An exposed methionine, just past a loop of three glycines, marked the binding site on the target, a PTS EIIB type-3 domain-containing protein from Erysipelotrichales. A 71-residue minibinder was varied against it, and each variant was compared with the baseline, the best design up to that point. All structures and binding effects described here were predicted by computer, and none was measured at the bench.

Target sequence: MLRMVICCGGGMSSSVISVQIKKAIEDKGWEDEISVAFMPLLFLVKHQEEFDIAMLCPHTMHHAQEMARKNEIQLPMYVIPARLYGSMNLEYLREDAEDILKIYAETKENPLHFPGEKFLEVKRNTSHRRWIKKHPQAVQD

Starting binder: SNKEEEEYNEKLRAAFEYDDIFYDWLSGRISWKEAERKFEELVKKYSKTKAGREIIKQMKKRFKEYEKLHQ

Backbone model:
């Protein structure tokens, strides 16, 4: 079971997004494979043990960096690319989460981005895995 | 449909703007008075569509909860 939490600033975006994500989980038959919760980023400190990865809305990036510097969060935090966050494609989000967890196991950096990407500047609308297949030159960054 | 996608995207944009305001208030970066003013502007921005009015109802419920906590 991959336990994901989508974090936003005030809890309203999570309520909008949760309807679409819960439907997508049912449509894919993934109820036994993944779970997705939603909460404001500030609430994550007391709930981090419930999850394997936090999937962050782009606008929370600076707050996540502060929390990591203060050692308040040990849970890996991945800042979702804006175009992927806008679409909320569950397959792409799951692929990115799985791949980020491998990076976290090796580096322990937090919040995380993929090699060759910079926070808030990523323009792909797919998972990193799929982007690299289409653009092999991007790996040479 | 394209209309359903547009309505979803509008609700999501409004929800993110709300989340920014109240995260800044919860974290102490802005005062409650500033949060109220920014929320009033957000309501005006999104009141012209059905989708905007729907999400505003939920936002106003949340705003009243935070107002009680502020006092």
């Amino acid at each position: 079971m991959l336990r994901m939490v989508i974090c936003c600033g005030g809890g309203m975006s999570s309520s909008v997004i949760s309807v679409q994500i819960k439907k997508a989980i049912e449509d894919k038959g993934w109820e036994d494979e993944i779970s997705v919760a939603f909460m404001p980023l500030l609430f994550l400190v007391k709930h981090q043990e419930e999850f394997d990865i936090a999937m962050l809305c782009p606008h929370t990036m600076h707050h996540a960096q502060e929390m990591a510097r203060k050692n308040e969060i040990q849970l890996p935090m991945y800042v979702i690319p804006a175009r992927l966050y806008g679409s909320m494609n569950l397959e792409y989000l799951r692929e990115d989460a799985e791949d980020i967890l491998k990076i976290y196991a090796e580096t322990k950096e937090n919040p995380l981005h993929f090699p060759g990407e910079k926070f808030l500047e990523v323009k792909r609308n797919t998972s990193h895995r799929r982007w690299i297949k289409k653009h092999p030159q991007a790996v040479q960054d | 449909s394209n209309k359903e996608e547009e309505e979803y995207n509008e609700k999501l944009r409004a929800a993110f703007e709300y989340d920014d305001i109240f995260y800044d208030w919860l974290s102490g970066r802005i005062s409650w008075k500033e949060a109220e003013r920014k929320f009033e502007e957000l309501v005006k921005k999104y009141s012209k569509t059905k989708a905007g009015r729907e999400i505003i109802k939920q936002m106003k419920k949340r705003f009243k909860e935070y107002e009680k906590l502020h006092q």

## Variant 1: Y8F

Y8, in the binder's first helix, lay against target V16 and Q20. Compared with the baseline, Y8F produced about equivalent predicted binding and was not kept. Phenylalanine met the same residues, suggesting that the hydroxyl added little at this stage.

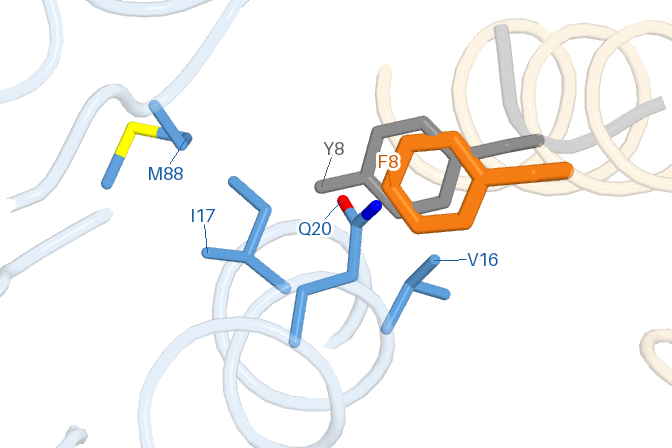
Y8F, with the old side chain gray, the new one orange, and target V16, I17, Q20 and M88 blue. Dashes in these pictures mark polar contacts in a single prediction; a bond that most other predictions lack is treated as absent in the text.

## Variant 2: I55G

Binder I55, in the third helix, touched target M12 and V16. I55G appeared to leave predicted affinity lower. The binder could no longer be placed reliably, perhaps because glycine both removed hydrophobic cover from the methionine and loosened the helix.

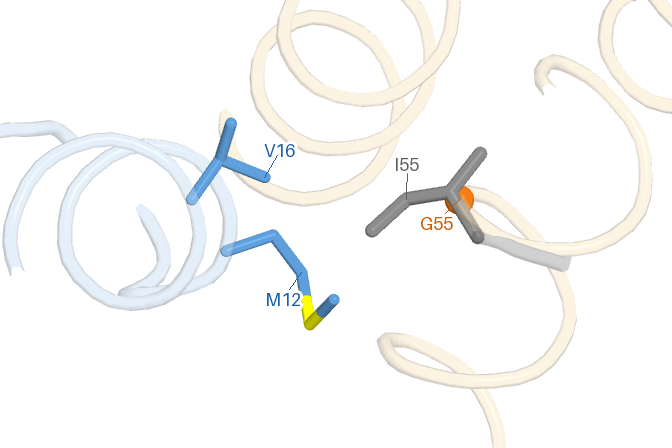
I55G, overlaid on the baseline's pose, near target M12 and V16.

## Variant 3: K11E and D19E

Both swaps fell in the binder's first helix. K11 rested on target V16, while D19 hydrogen-bonded to the backbone of target G10, G11, M12 and S13 and to the S13 side chain. The computed outcome for the pair was a loss, with no dependable bound arrangement. Glutamate may have been too long for the loop, though neither swap was tested alone.

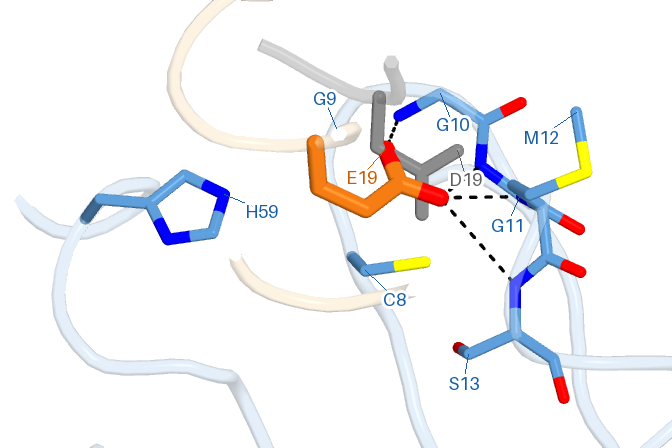
D19E beside target residues C8 to S13 and H59.

## Variant 4: Y8E

Y8E put an acid in place of the binder ring lying on target V16 and Q20. Under this swap, the modelled interface became weaker and its geometry uncertain. A charged group was probably a poor partner for valine's hydrocarbon surface.

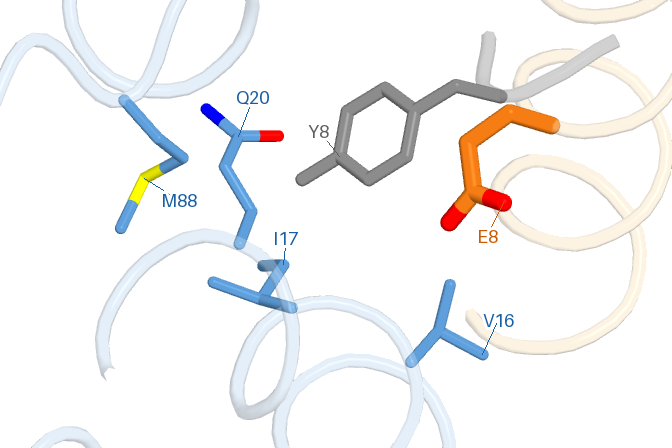
Y8E near target V16, I17, Q20 and M88.

## Variant 5: Y8F and L69M

Binder Y8 touched target V16 and Q20, whereas L69, late in the third helix, had no consistent partner. The predicted effect of Y8F with L69M was neutral, and neither was retained. F8 preserved the ring's contacts and M69 reached target F43, showing that an added contact need not improve a design.

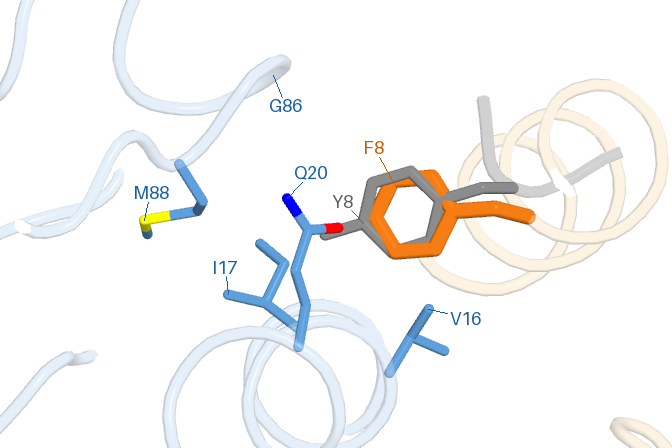
Y8F among target V16, I17, Q20, G86 and M88.

## Variant 6: L12H

Binder L12, in the first helix, nestled against target S13, V16 and I17. Relative to the baseline, L12H produced looser predicted binding. No trustworthy placement emerged, plausibly because polar histidine suited this largely greasy patch poorly.

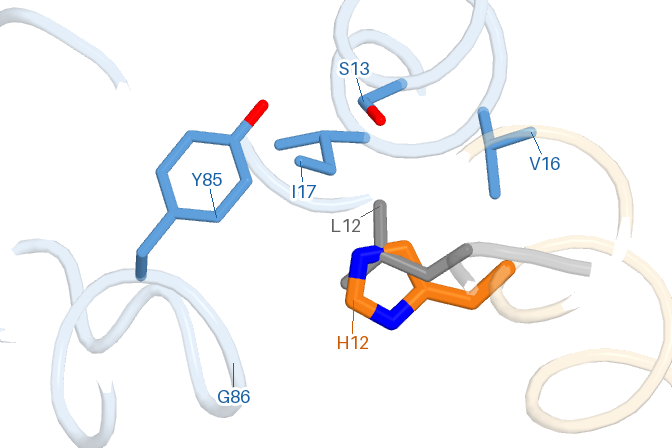
L12H near target S13, V16, I17, Y85 and G86.

## Variant 7: D19S

D19S shortened the binder side chain that hydrogen-bonded to target G10 through S13. It seemed to leave computed affinity lower, and the binding mode was unresolved. Backbone NH groups at the start of a helix often cradle an anion, a role that neutral serine presumably could not fill.

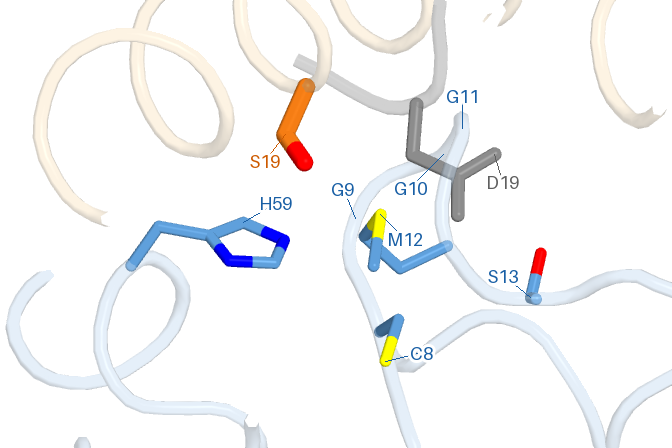
D19S at target residues C8 to S13 and H59.

## Variant 8: D19T

D19T placed threonine where the binder's aspartate had engaged target G10 through S13. Against the baseline, the predicted outcome was a loss. The complex had no convincing geometry, and the likely cause was again a hydroxyl standing in for a carboxylate.

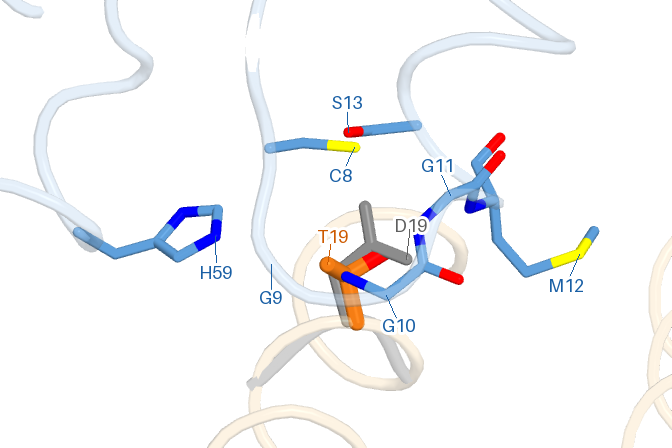
D19T, superimposed on the baseline's pose, with target C8 to S13 and H59.

## Variant 9: D19G and D20L

These swaps removed neighbouring binder acids: D19, bonded to the target's glycine loop, and D20, which grazed target H59. Under the pair, the computed interface became weaker, without a settled orientation. Losing D19 could have been enough to explain this, so the part played by D20L remained unknown.

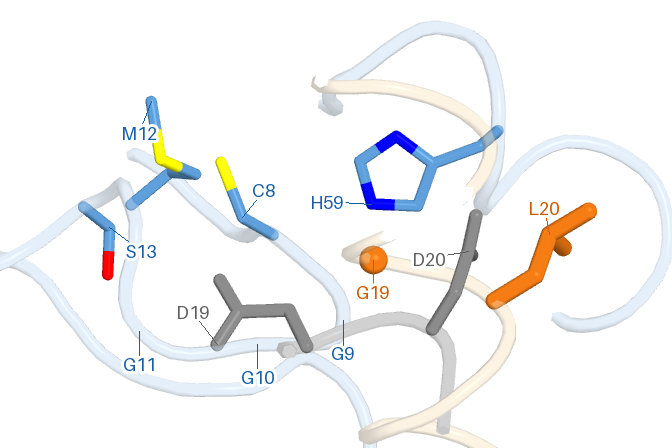
D19G and D20L alongside target C8 to S13 and H59.

## Variant 10: Q58M and L69M

In the binder's third helix, Q58 only brushed target M12 and S15, and L69 made no lasting contact. The predicted effect of Q58M with L69M was positive, and both entered the baseline.

M69 lay on target F43, M58 remained at the fringe, and binder Y18 gained contact with target G10. Since L69M had brought no benefit alongside Y8F, Q58M or the combination may have been responsible, but M58's faint contacts did not explain why.

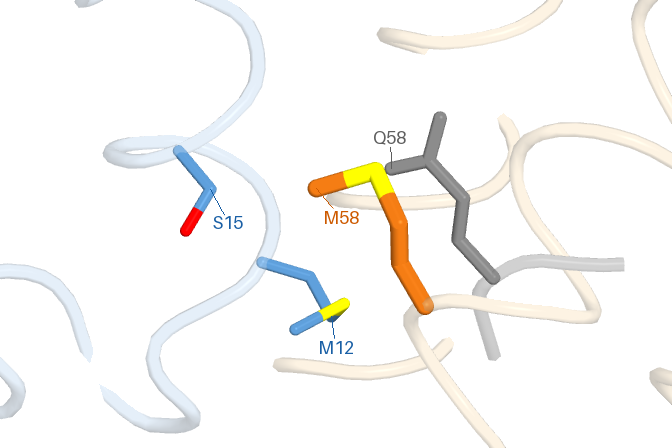
Q58M next to target M12 and S15.

## Variant 11: Y23L

Y23, in the binder's first helix, now touched target G9, H59 and H63. Compared with that baseline, Y23L produced far tighter predicted binding and was carried forward.

Leucine kept target G9 and H63 and exchanged H59 for L42. Binder D19 gained contact with target G9 and binder M58 with target M12, while binder L26 lost target L42. The smaller side chain may have let the helix seat more snugly against the loop.

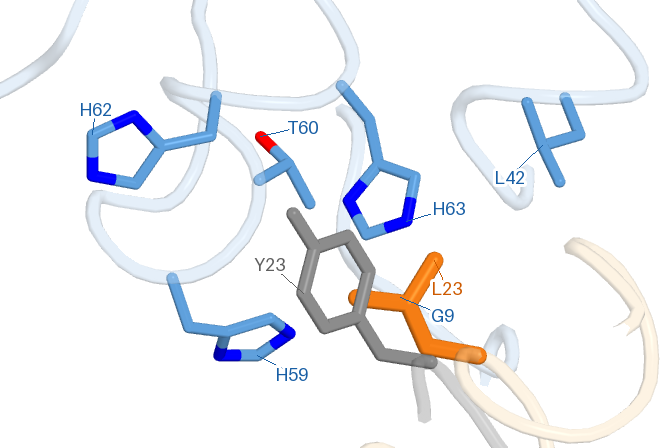
Y23L among target G9, L42, H59, T60, H62 and H63.

## Variant 12: Y8T and D19T

Binder Y8 lay on target V16 and hydrogen-bonded to Q20. Binder D19 bonded to target G10 through S13 and also touched C8, G9 and H59. Threonine at both positions appeared to leave predicted affinity far lower, with no credible docking. D19T had already hurt an earlier baseline, and removing the ring probably compounded the damage.

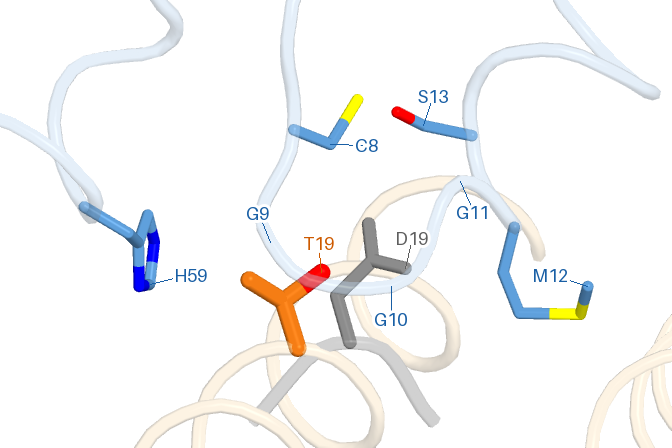
D19T facing target C8 to S13 and H59.

## Variant 13: N9H

Binder N9, in the first helix, had no regular contact with the target. The computed outcome for N9H was a wash, and the baseline stood. Histidine found no partner either, which likely explained the indifference.

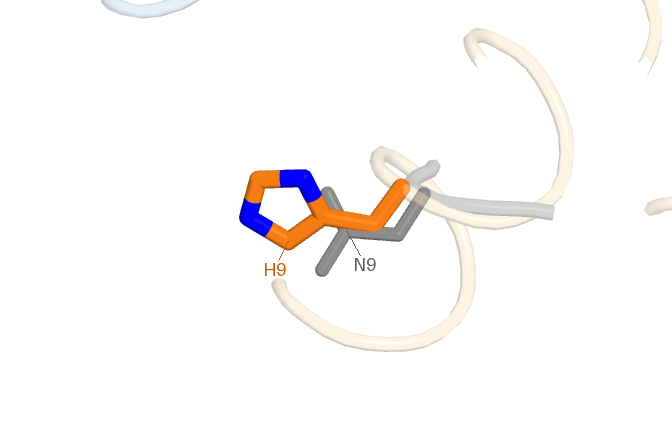
N9H, with no target residue near enough to draw.

## Variant 14: L26F

Binder L26, toward the end of the first helix, rested on target F43. Under L26F, the predicted interface became weaker. The ring met target L42 instead, binder L23 picked up target H59 and T60, and binder M58 lost target S15. The extra bulk may have nudged the binder out of a better fit.

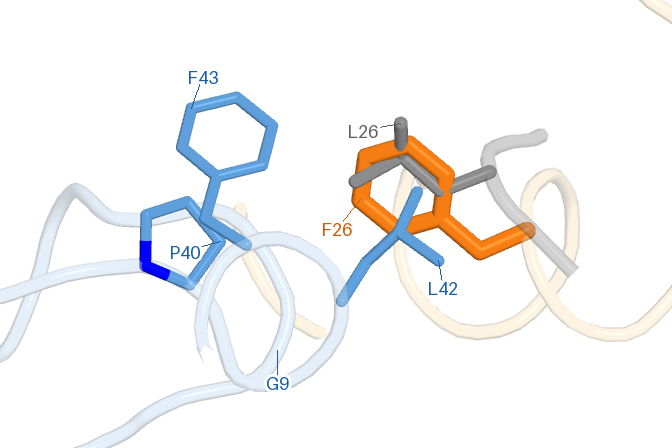
L26F near target G9, P40, L42 and F43.

## Variant 15: L12V and L26F

Binder L12 touched target S13 and I17, and binder L26 touched target F43. The modelled effect of L12V with L26F was strongly negative. V12 merely skimmed target V16 and F26 again met target L42, while binder L23 and S27 gained target H59 and H63, respectively. Because L26F alone had cost less, valine's shorter reach probably deepened the loss.

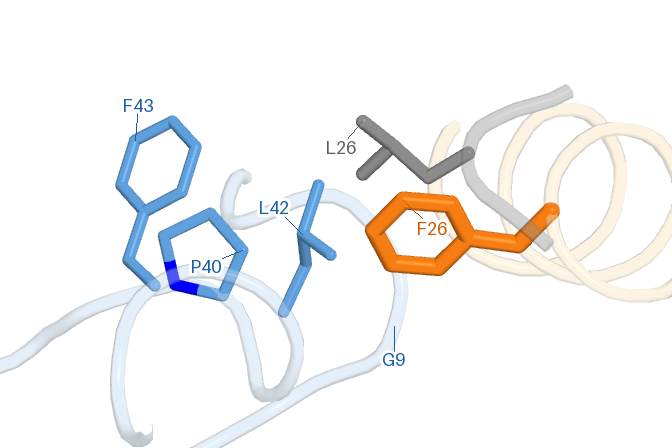
L26F in the double variant, with target G9, P40, L42 and F43.

## Variant 16: A15G

Binder A15, in the first helix, sat against target M12 and S13. Set beside the baseline, A15G produced tighter predicted binding and was adopted.

Glycine scarcely met those residues, and binder D19 and M58 no longer packed against target M12, but binder Y8 gained a hydrogen bond to the backbone of target G86. Although glycine usually destabilizes helices, removing the methyl may have relieved crowding here.

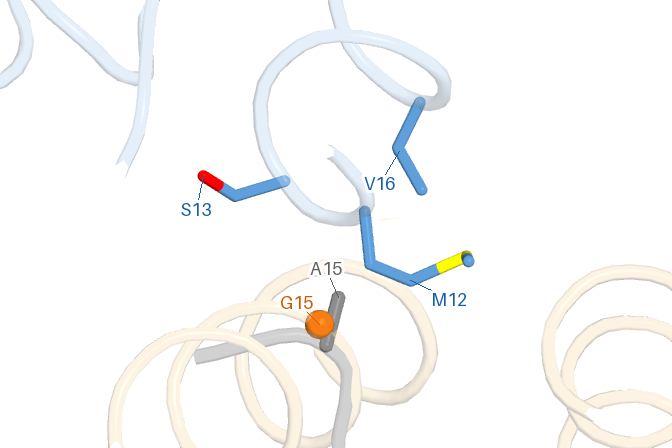
A15G opposite target M12, S13 and V16.

## Variant 17: Y8K

Binder Y8 now contacted target V16, Q20 and M88 and bonded to the G86 backbone. Y8K seemed to leave expected affinity lower. Lysine only hydrogen-bonded to target Q20, though binder D19 and M58 regained target M12. That apparently did not repay the loss of the ring's broad surface and backbone bond.

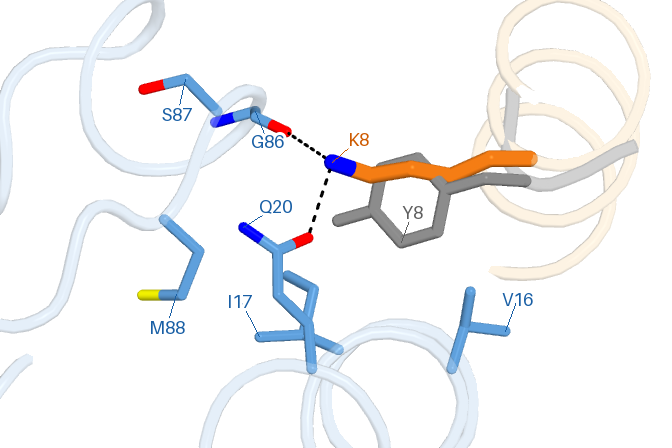
Y8K near target V16, I17, Q20, G86, S87 and M88.

## Variant 18: D19E and L23F

Binder D19 held the backbone of target G10 through S13, and binder L23 lay against target G9 and H63. The predicted outcome for D19E with L23F was a large loss, leaving the binder's position in doubt. Both larger side chains may have crowded the loop, but their effects could not be separated.

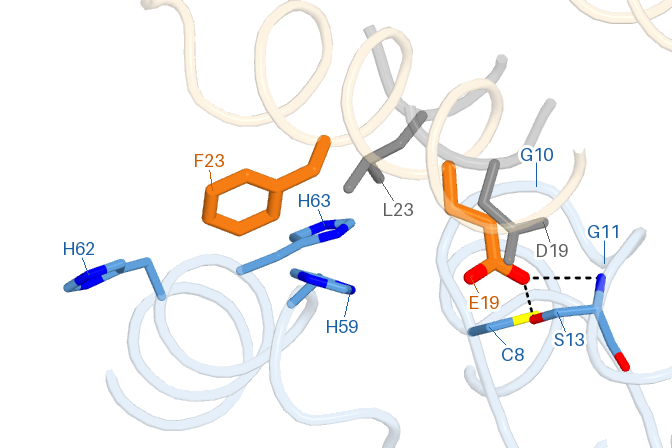
D19E and L23F with target C8, G10, G11, S13, H59, H62 and H63.

## The resulting design

The best design was variant 16, which carried A15G, Y23L, Q58M and L69M. It was predicted to bind far better than the starting binder, through a confidently modelled interface.

Final binder: SNKEEEEYNEKLRAGFEYDDIFLDWLSGRISWKEAERKFEELVKKYSKTKAGREIIKMMKKRFKEYEKMHQ

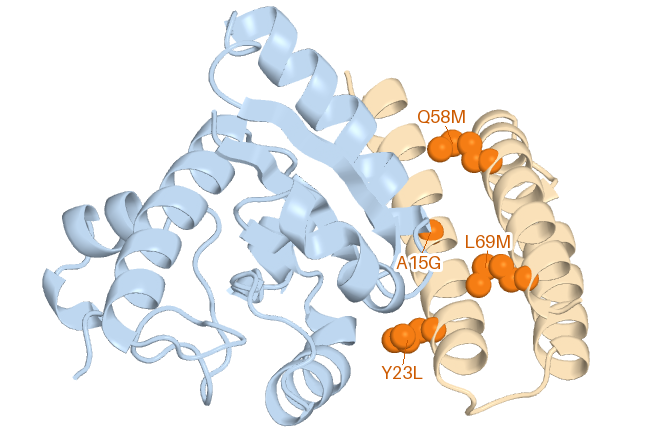
The final complex, with the target pale blue, the binder pale orange, and side chains that differ from the start as orange spheres.

Above all, the predictions favored aspartate at binder position 19, hydrogen-bonded to target G10 through S13. Every variant that replaced it fared worse. Nearby, they favored compact binder residues: glycine over alanine at 15, and leucine over tyrosine at 23.

Around this anchor, they favored hydrophobic cover: an aromatic ring at binder position 8 against target V16 and Q20, leucine at 12 against target S13 and I17, and isoleucine at 55 against target M12. Binder Y18, M59 and R62 also surrounded that methionine but were never varied, and the binder's methionines at 58 and 69 were supported only as a pair. The predictions argued against charge at binder position 8, a polar or probably a shorter residue at 12, phenylalanine at 26, glycine at 55, and any departure from aspartate at 19.